User: The target is phthiocerol synthesis polyketide synthase type I PpsA from Cyanophyceae, possibly a single domain of it: MSREKIEQWLTDRLASLLGVDREDIDLEKSIFTYGLDSSVALSLTGELEAMLGLELDPILFWEYPKISELSEYLVAELAQK

The starting binder is a nanobody: QVQLQESGGGLVQPGGSLRLSCAASGSFSSINLMGWYRQTPGNQRELVATITEGGGTKYADSLKGRFTISRENAENTVYLQMNSLKPEDTAIYYCKYWDLQQGTPPEGYWGQGTQVTVSS

The predicted pose of the binder on its target:
Amino acid sequence: MSREKIEQWLTDRLASLLGVDREDIDLEKSIFTYGLDSSVALSLTGELEAMLGLELDPILFWEYPKISELSEYLVAELAQK
Amino acid sequence: QVQLQESGGGLVQPGGSLRLSCAASGSFSSINLMGWYRQTPGNQRELVATITEGGGTKYADSLKGRFTISRENAENTVYLQMNSLKPEDTAIYYCKYWDLQQGTPPEGYWGQGTQVTVSS
Repeated sequence: MSREKIEQWLTDRLASLLGVDREDIDLEKSIFTYGLDSSVALSLTGELEAMLGLELDPILFWEYPKISELSEYLVAELAQK
Repeated sequence: QVQLQESGGGLVQPGGSLRLSCAASGSFSSINLMGWYRQTPGNQRELVATITEGGGTKYADSLKGRFTISRENAENTVYLQMNSLKPEDTAIYYCKYWDLQQGTPPEGYWGQGTQVTVSS
């Protein structure tokens, strides 16, 4: 899984949850500025774990709230798997 | 600051049930996560379950279906209902609280732990 595919998945997933176009999602903004609640953020962590085959910190999105930074972290974690 | 007090641990036979409680006191953020971890000797603490202030939950995959986390926000208390207990569930169970307020790094607080022993 490449960084770009992770970014695309996160962008598409966030856009779907918010009911907006993917072009409305800024990879350099905190996902919480779009009004995403904590339960949705926790659920997304579980989806990432399933998709990537990783164990992830339940507070992942609070540690890396920007899609760009989170994707960079996730690709690094996959490389060490 | 947040202080956590666990209770409800003890000795139970395989197949039995226990309910853990964790009462939180102190200054709470409006956005937070509470949960349970467990630890066996010589190992790192492992996630059991978490619950958000809004009631969203996440469980460790191996434990889903046997354990249920719940929360009473008015009393700042989180519970872990543990059913169909097995000897491998023997561990110290720790309550954890995270302050998730935006604009600051996440900050976590641990309880003292409560022993659960599953033995015939």

Where is the site?

Model: It takes in the target's helical residues F32, S38, S39, L42, G46, E49, W62 and E63, and its loop residues S30, D37, D57, P58 and I59. Numbering is sequential along each chain, not an antibody scheme. All structures and binding effects here are model predictions, and experiments might show otherwise.

User: I'll give substitutions by nanobody position, each made on the best design so far, the template. What does L to I at position 100, in CDR3, do?

Model: The modelled interface deteriorates sharply. L100 rests against the target's I59 and W62, whereas the mutant cannot be placed reliably. Isoleucine is just as hydrophobic but branches nearer the backbone, so shape probably matters here.

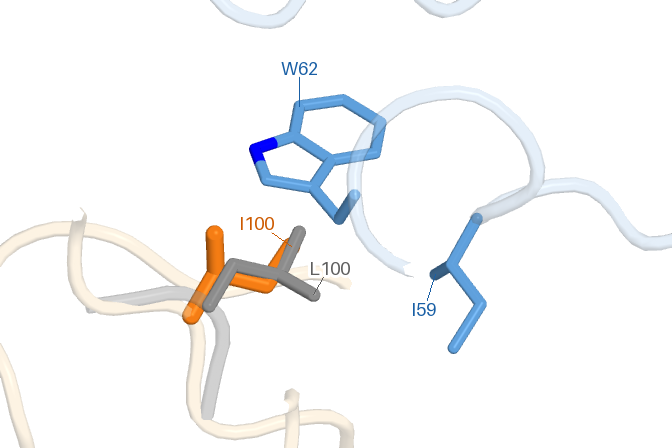
L to I at position 100, with the old side chain gray, the new one orange and the target's I59 and W62 blue. These views use one predicted model apiece and draw its polar contacts as dashes; the discussion ignores those that don't recur across predictions.

User: And E to R at position 53, in CDR2, with L to G at position 100?

Model: This mutant ranks far lower, with no dependable binding geometry. Arginine reverses the charge of a residue that hydrogen-bonds to the target's S38, and glycine removes the side chain covering I59 and W62. Either could be responsible.

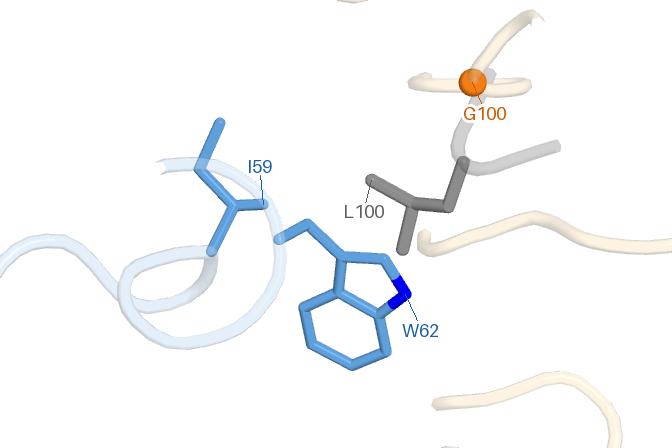
L to G at position 100, laid onto the template's pose beside the target's I59 and W62.

User: How about L to Q at position 100 with Q to E at position 102?

Model: The pair is predicted to be strongly deleterious, leaving the docking uncertain. It puts a polar amide where leucine meets hydrophobic surface, and a charge where Q102 lies against the target's F32. This mutant alone cannot separate the effects.

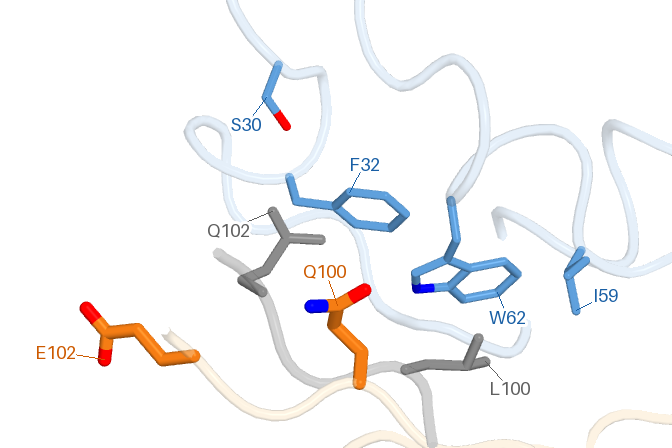
L to Q at position 100 and Q to E at position 102, laid onto the template's pose near the target's S30, F32, I59 and W62.

User: What happens with G to A at position 56, in CDR2?

Model: The modelled interaction gets weaker. The backbone of G56 hydrogen-bonds to the target's S39, while alanine only leans against that serine. Even a methyl group may crowd the spot or restrict the loop.

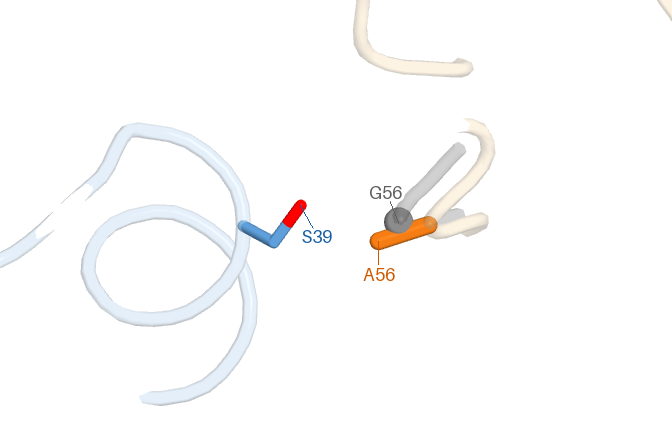
G to A at position 56, beside the target's S39.

User: And G to Y at position 56?

Model: It ranks far lower. Tyrosine also touches S39 without the backbone hydrogen bond, and the nanobody's T50 loses contact with the target's P58. The bulky ring seems to disturb more than its immediate surroundings.

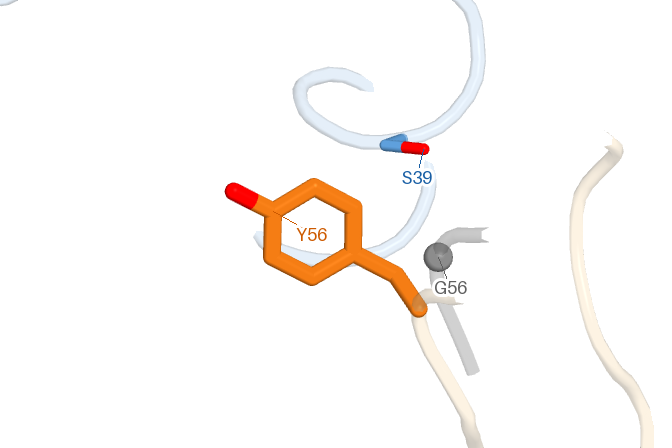
G to Y at position 56, beside the target's S39.

User: What about T to H at position 52, also in CDR2?

Model: The modelled interface deteriorates. T52 sits against the target's S38 and L42 and hydrogen-bonds to S39. Histidine touches S39 and L42 but lacks that bond, and the nanobody shifts. Its L33 leaves P58, and its E53 and G56 lose their hydrogen bonds, suggesting the ring is too large.

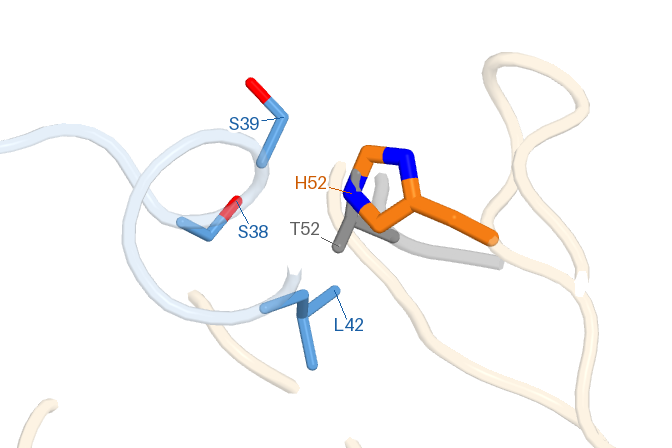
T to H at position 52, with the target's S38, S39 and L42.

User: Suppose G to Y at position 56 comes with P to M at position 106, in CDR3?

Model: That combination is predicted to be highly deleterious, and no trustworthy pose emerges. Methionine replaces a rigid proline lying against the target's I59 and W62. However, the tyrosine is very costly alone, so methionine's own effect is unknown.

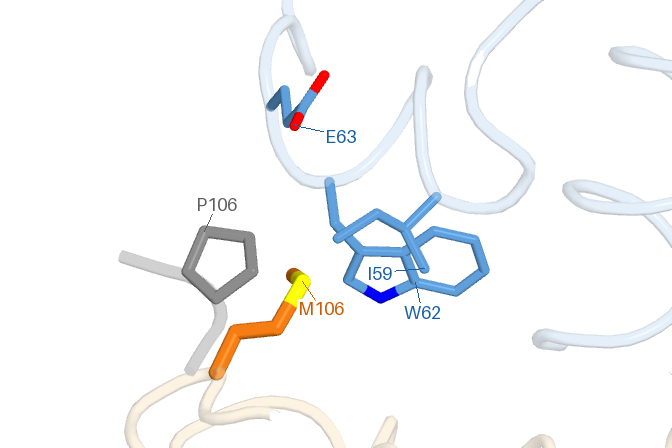
P to M at position 106, near the target's I59, W62 and E63.

User: How does T to F at position 50 with K to V at position 58 fare?

Model: It ranks lower. These CDR2 residues keep their contacts with the target's P58 and L42 respectively, and the nanobody's L47 now reaches P58. But valine cannot form lysine's salt bridge to the target's E49. That loss is a plausible cause, though phenylalanine may contribute.

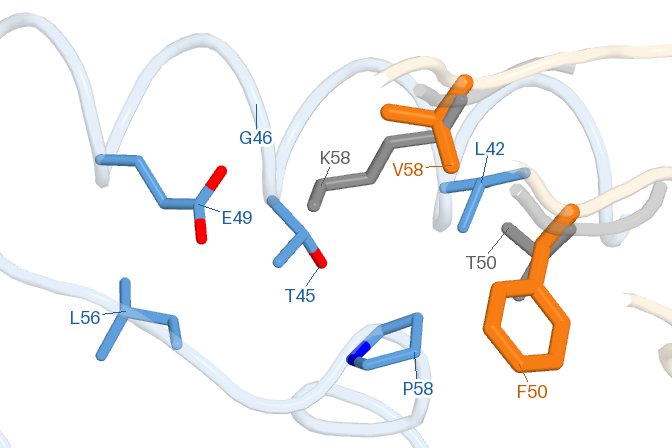
T to F at position 50 and K to V at position 58, with the target's L42, E49, P58 and nearby residues.

User: What does L to M at position 33, in CDR1, do?

Model: The modelled interface improves. Leucine touches the target's L42 and P58, and methionine keeps both while extending to I59 and W62. Its longer, flexible chain appears to fill this hydrophobic patch more fully. This mutant becomes the template.

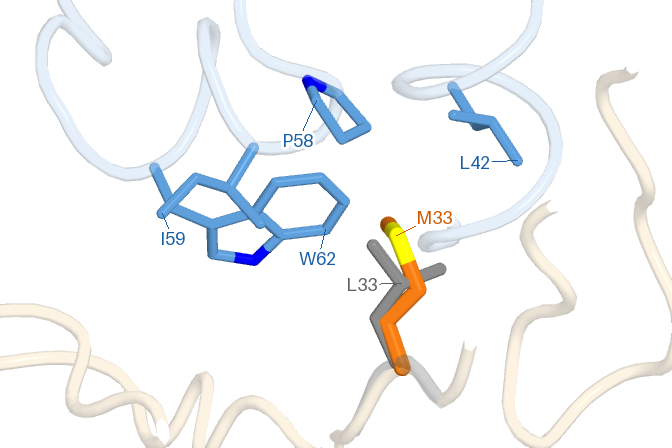
L to M at position 33, among the target's L42, P58, I59 and W62.

User: And P to V at position 106?

Model: The modelled interaction gets stronger. Valine keeps proline's contacts with the target's I59 and W62. The nanobody's T104 gains a hydrogen bond to the backbone of W62, although M33 slips off I59. Removing the proline ring may let CDR3 settle differently. Valine joins M33 in the template.

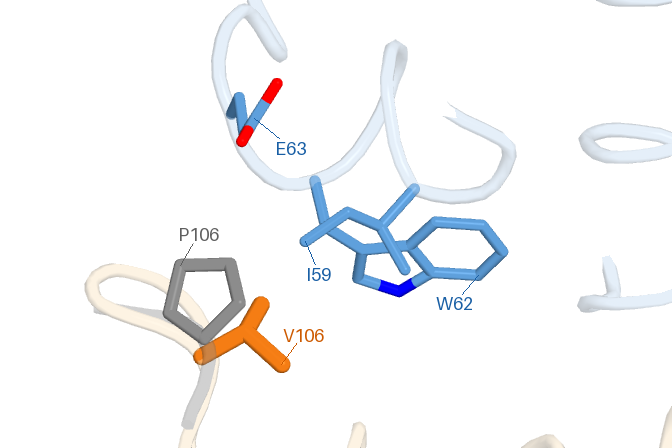
P to V at position 106, near the target's I59, W62 and E63.

User: What about G to D at position 54, in CDR2, with V to P at position 106?

Model: This mutant ranks higher and becomes the template. Glycine only grazes the target's S39, whereas aspartate nestles against S38 and S39 and hydrogen-bonds to the side chain and backbone of S39, despite the like charge of the target's D37 nearby. The restored proline touches I59, W62 and E63.

Elsewhere, M33 regains I59 and Q102 meets F32, while L47 has no contact with P58, and T52 and G56 give up their bonds to S39. Only D54 distinguishes this design from the earlier M33 template, so aspartate is the likely source of the gain.

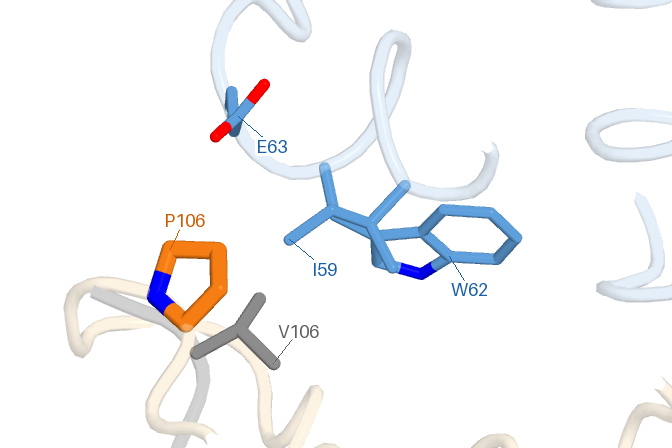
V to P at position 106, near the target's I59, W62 and E63.

User: What happens with W to H at position 98, in CDR3?

Model: The modelled interface deteriorates severely. W98 lies over the target's P58 and I59, and with histidine the nanobody has no convincing placement. The smaller, more polar ring probably cannot cover that nonpolar surface.

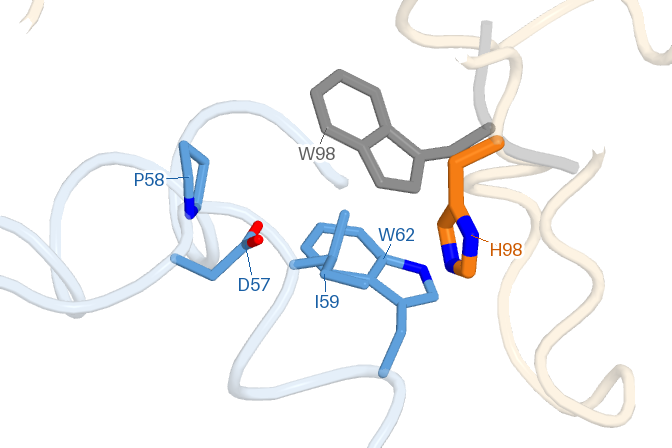
W to H at position 98, with the target's D57, P58, I59 and W62.

User: And F to L at position 28, in CDR1?

Model: It is predicted to be neutral. Neither residue makes lasting contact with the target, which probably explains the indifference. The template keeps F28.

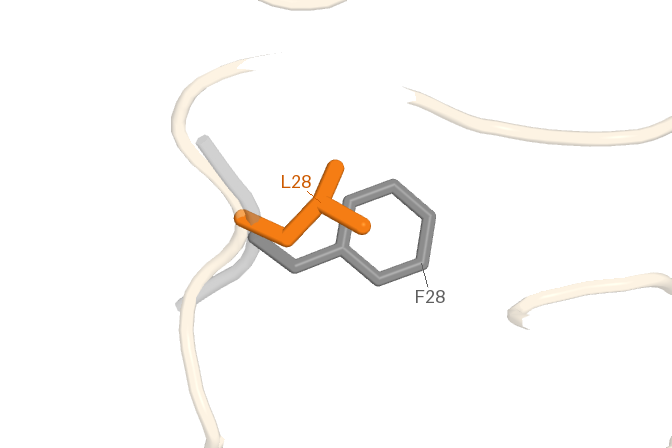
F to L at position 28, with no target residue close enough to draw.

User: What does Q to E at position 102 do alone?

Model: The mutant ranks about level with the template, which keeps Q102. Glutamine rests on the target's F32 and glutamate only brushes it, so this contact seems to matter little. That points to position 100 as the problem in the earlier pairing, though the template has since changed.

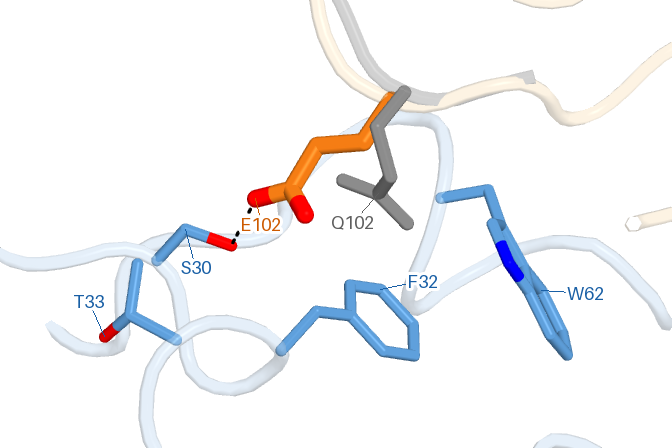
Q to E at position 102, near the target's S30, F32, T33 and W62.

User: How about E to D at position 53 with W to H at position 98?

Model: It ranks far lower, and its binding mode is unresolved. Aspartate shortens the side chain that bonds to the target's S38, but H98 alone causes a similarly large drop, so little can be learned about position 53.

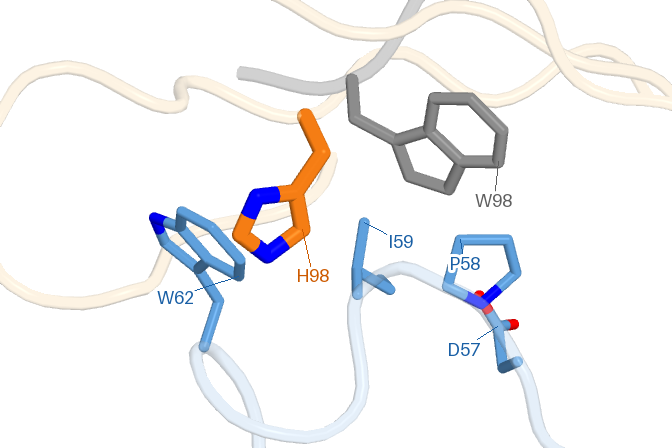
W to H at position 98, near the target's D57, P58, I59 and W62.

User: What does G to A at position 56 do on the current template?

Model: The modelled interaction gets weaker here too. G56 now only skims the target's S39 and L42. Alanine presses against S39, and the nanobody's D54 loses contact with S38. With no backbone bond left to lose, crowding or restricted loop shape better explains the results at this position.

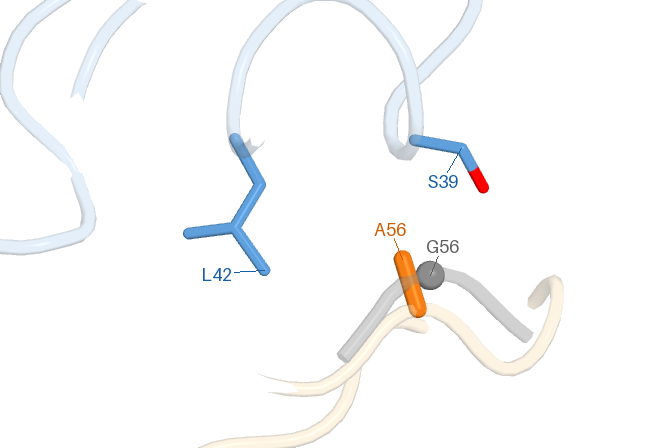
G to A at position 56, beside the target's S39 and L42.

User: And D to L at position 54?

Model: The substitution is predicted to be deleterious. Leucine touches the target's D37 and removes the like-charge pairing, but gives up aspartate's hold on S38 and S39. T52 and G56 recover their bonds to S39, while P106 loses E63. Aspartate's hydrogen bonds apparently outweigh its repulsion.

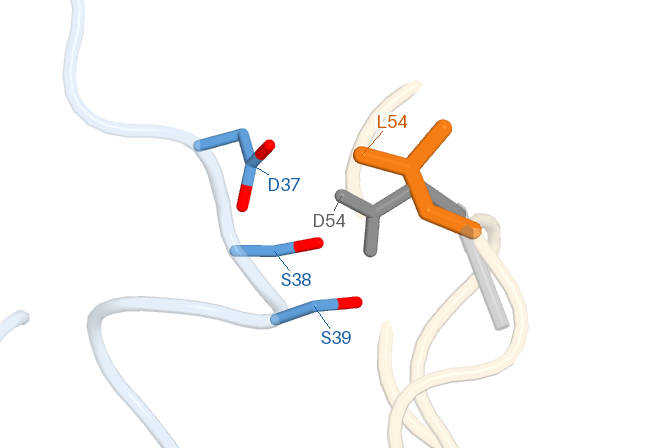
D to L at position 54, with the target's D37, S38 and S39.

User: What about L to Y at position 100?

Model: The modelled interface deteriorates greatly. Tyrosine keeps the target's W62 and gains a hydrogen bond to S38, but loses I59. The new bond seemingly cannot replace leucine's hydrophobic fit.

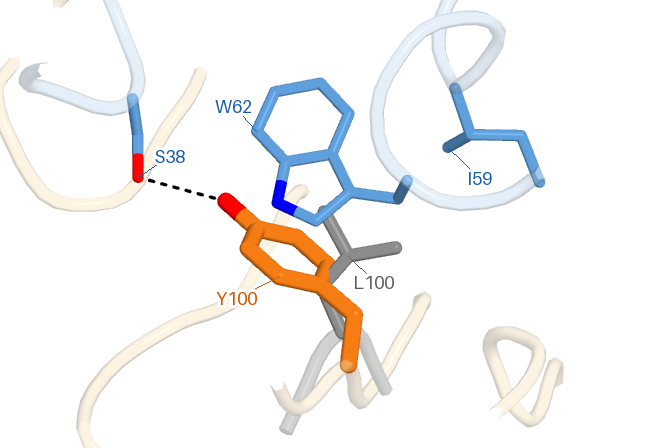
L to Y at position 100, with the target's S38, I59 and W62.

User: Which design is best overall?

Model: The one carrying L to M at position 33 and G to D at position 54, with proline back at 106. It ranks far higher than the start, and its interface is predicted with confidence: QVQLQESGGGLVQPGGSLRLSCAASGSFSSINMMGWYRQTPGNQRELVATITEDGGTKYADSLKGRFTISRENAENTVYLQMNSLKPEDTAIYYCKYWDLQQGTPPEGYWGQGTQVTVSS

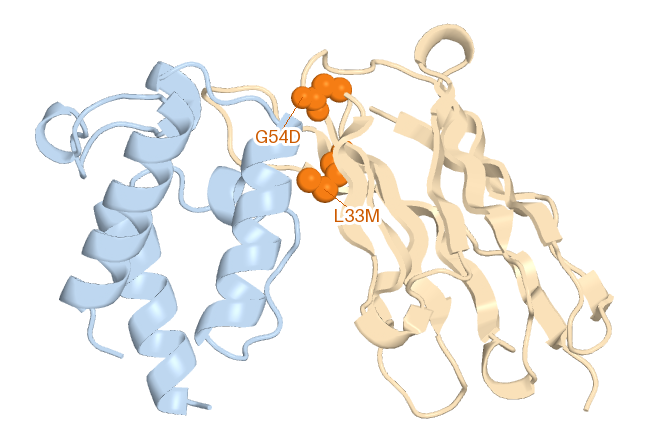
The whole final complex, with the target pale blue, the nanobody pale orange and the side chains that differ from the start as orange spheres.

User: What does this target want from a binder?

Model: The predictions favor closely fitted nonpolar side chains over the target's L42, P58, I59 and W62: methionine at nanobody position 33, tryptophan at 98 and leucine at 100, with proline or valine at 106. Around the target's S38 and S39, they favor a compact, polar CDR2 with threonine at 52, aspartate at 54 and glycine at 56. E53's hydrogen bond and K58's salt bridge to the target's E49 look worth keeping, though neither residue is changed alone.

Positions 28 and 102 tolerate the substitutions tried. The changes predicted to hurt are replacing L100, even with its isomer, putting histidine at 98, adding bulk at 52 or 56, and trading the hydrogen bonds at 54 for a hydrophobic side chain.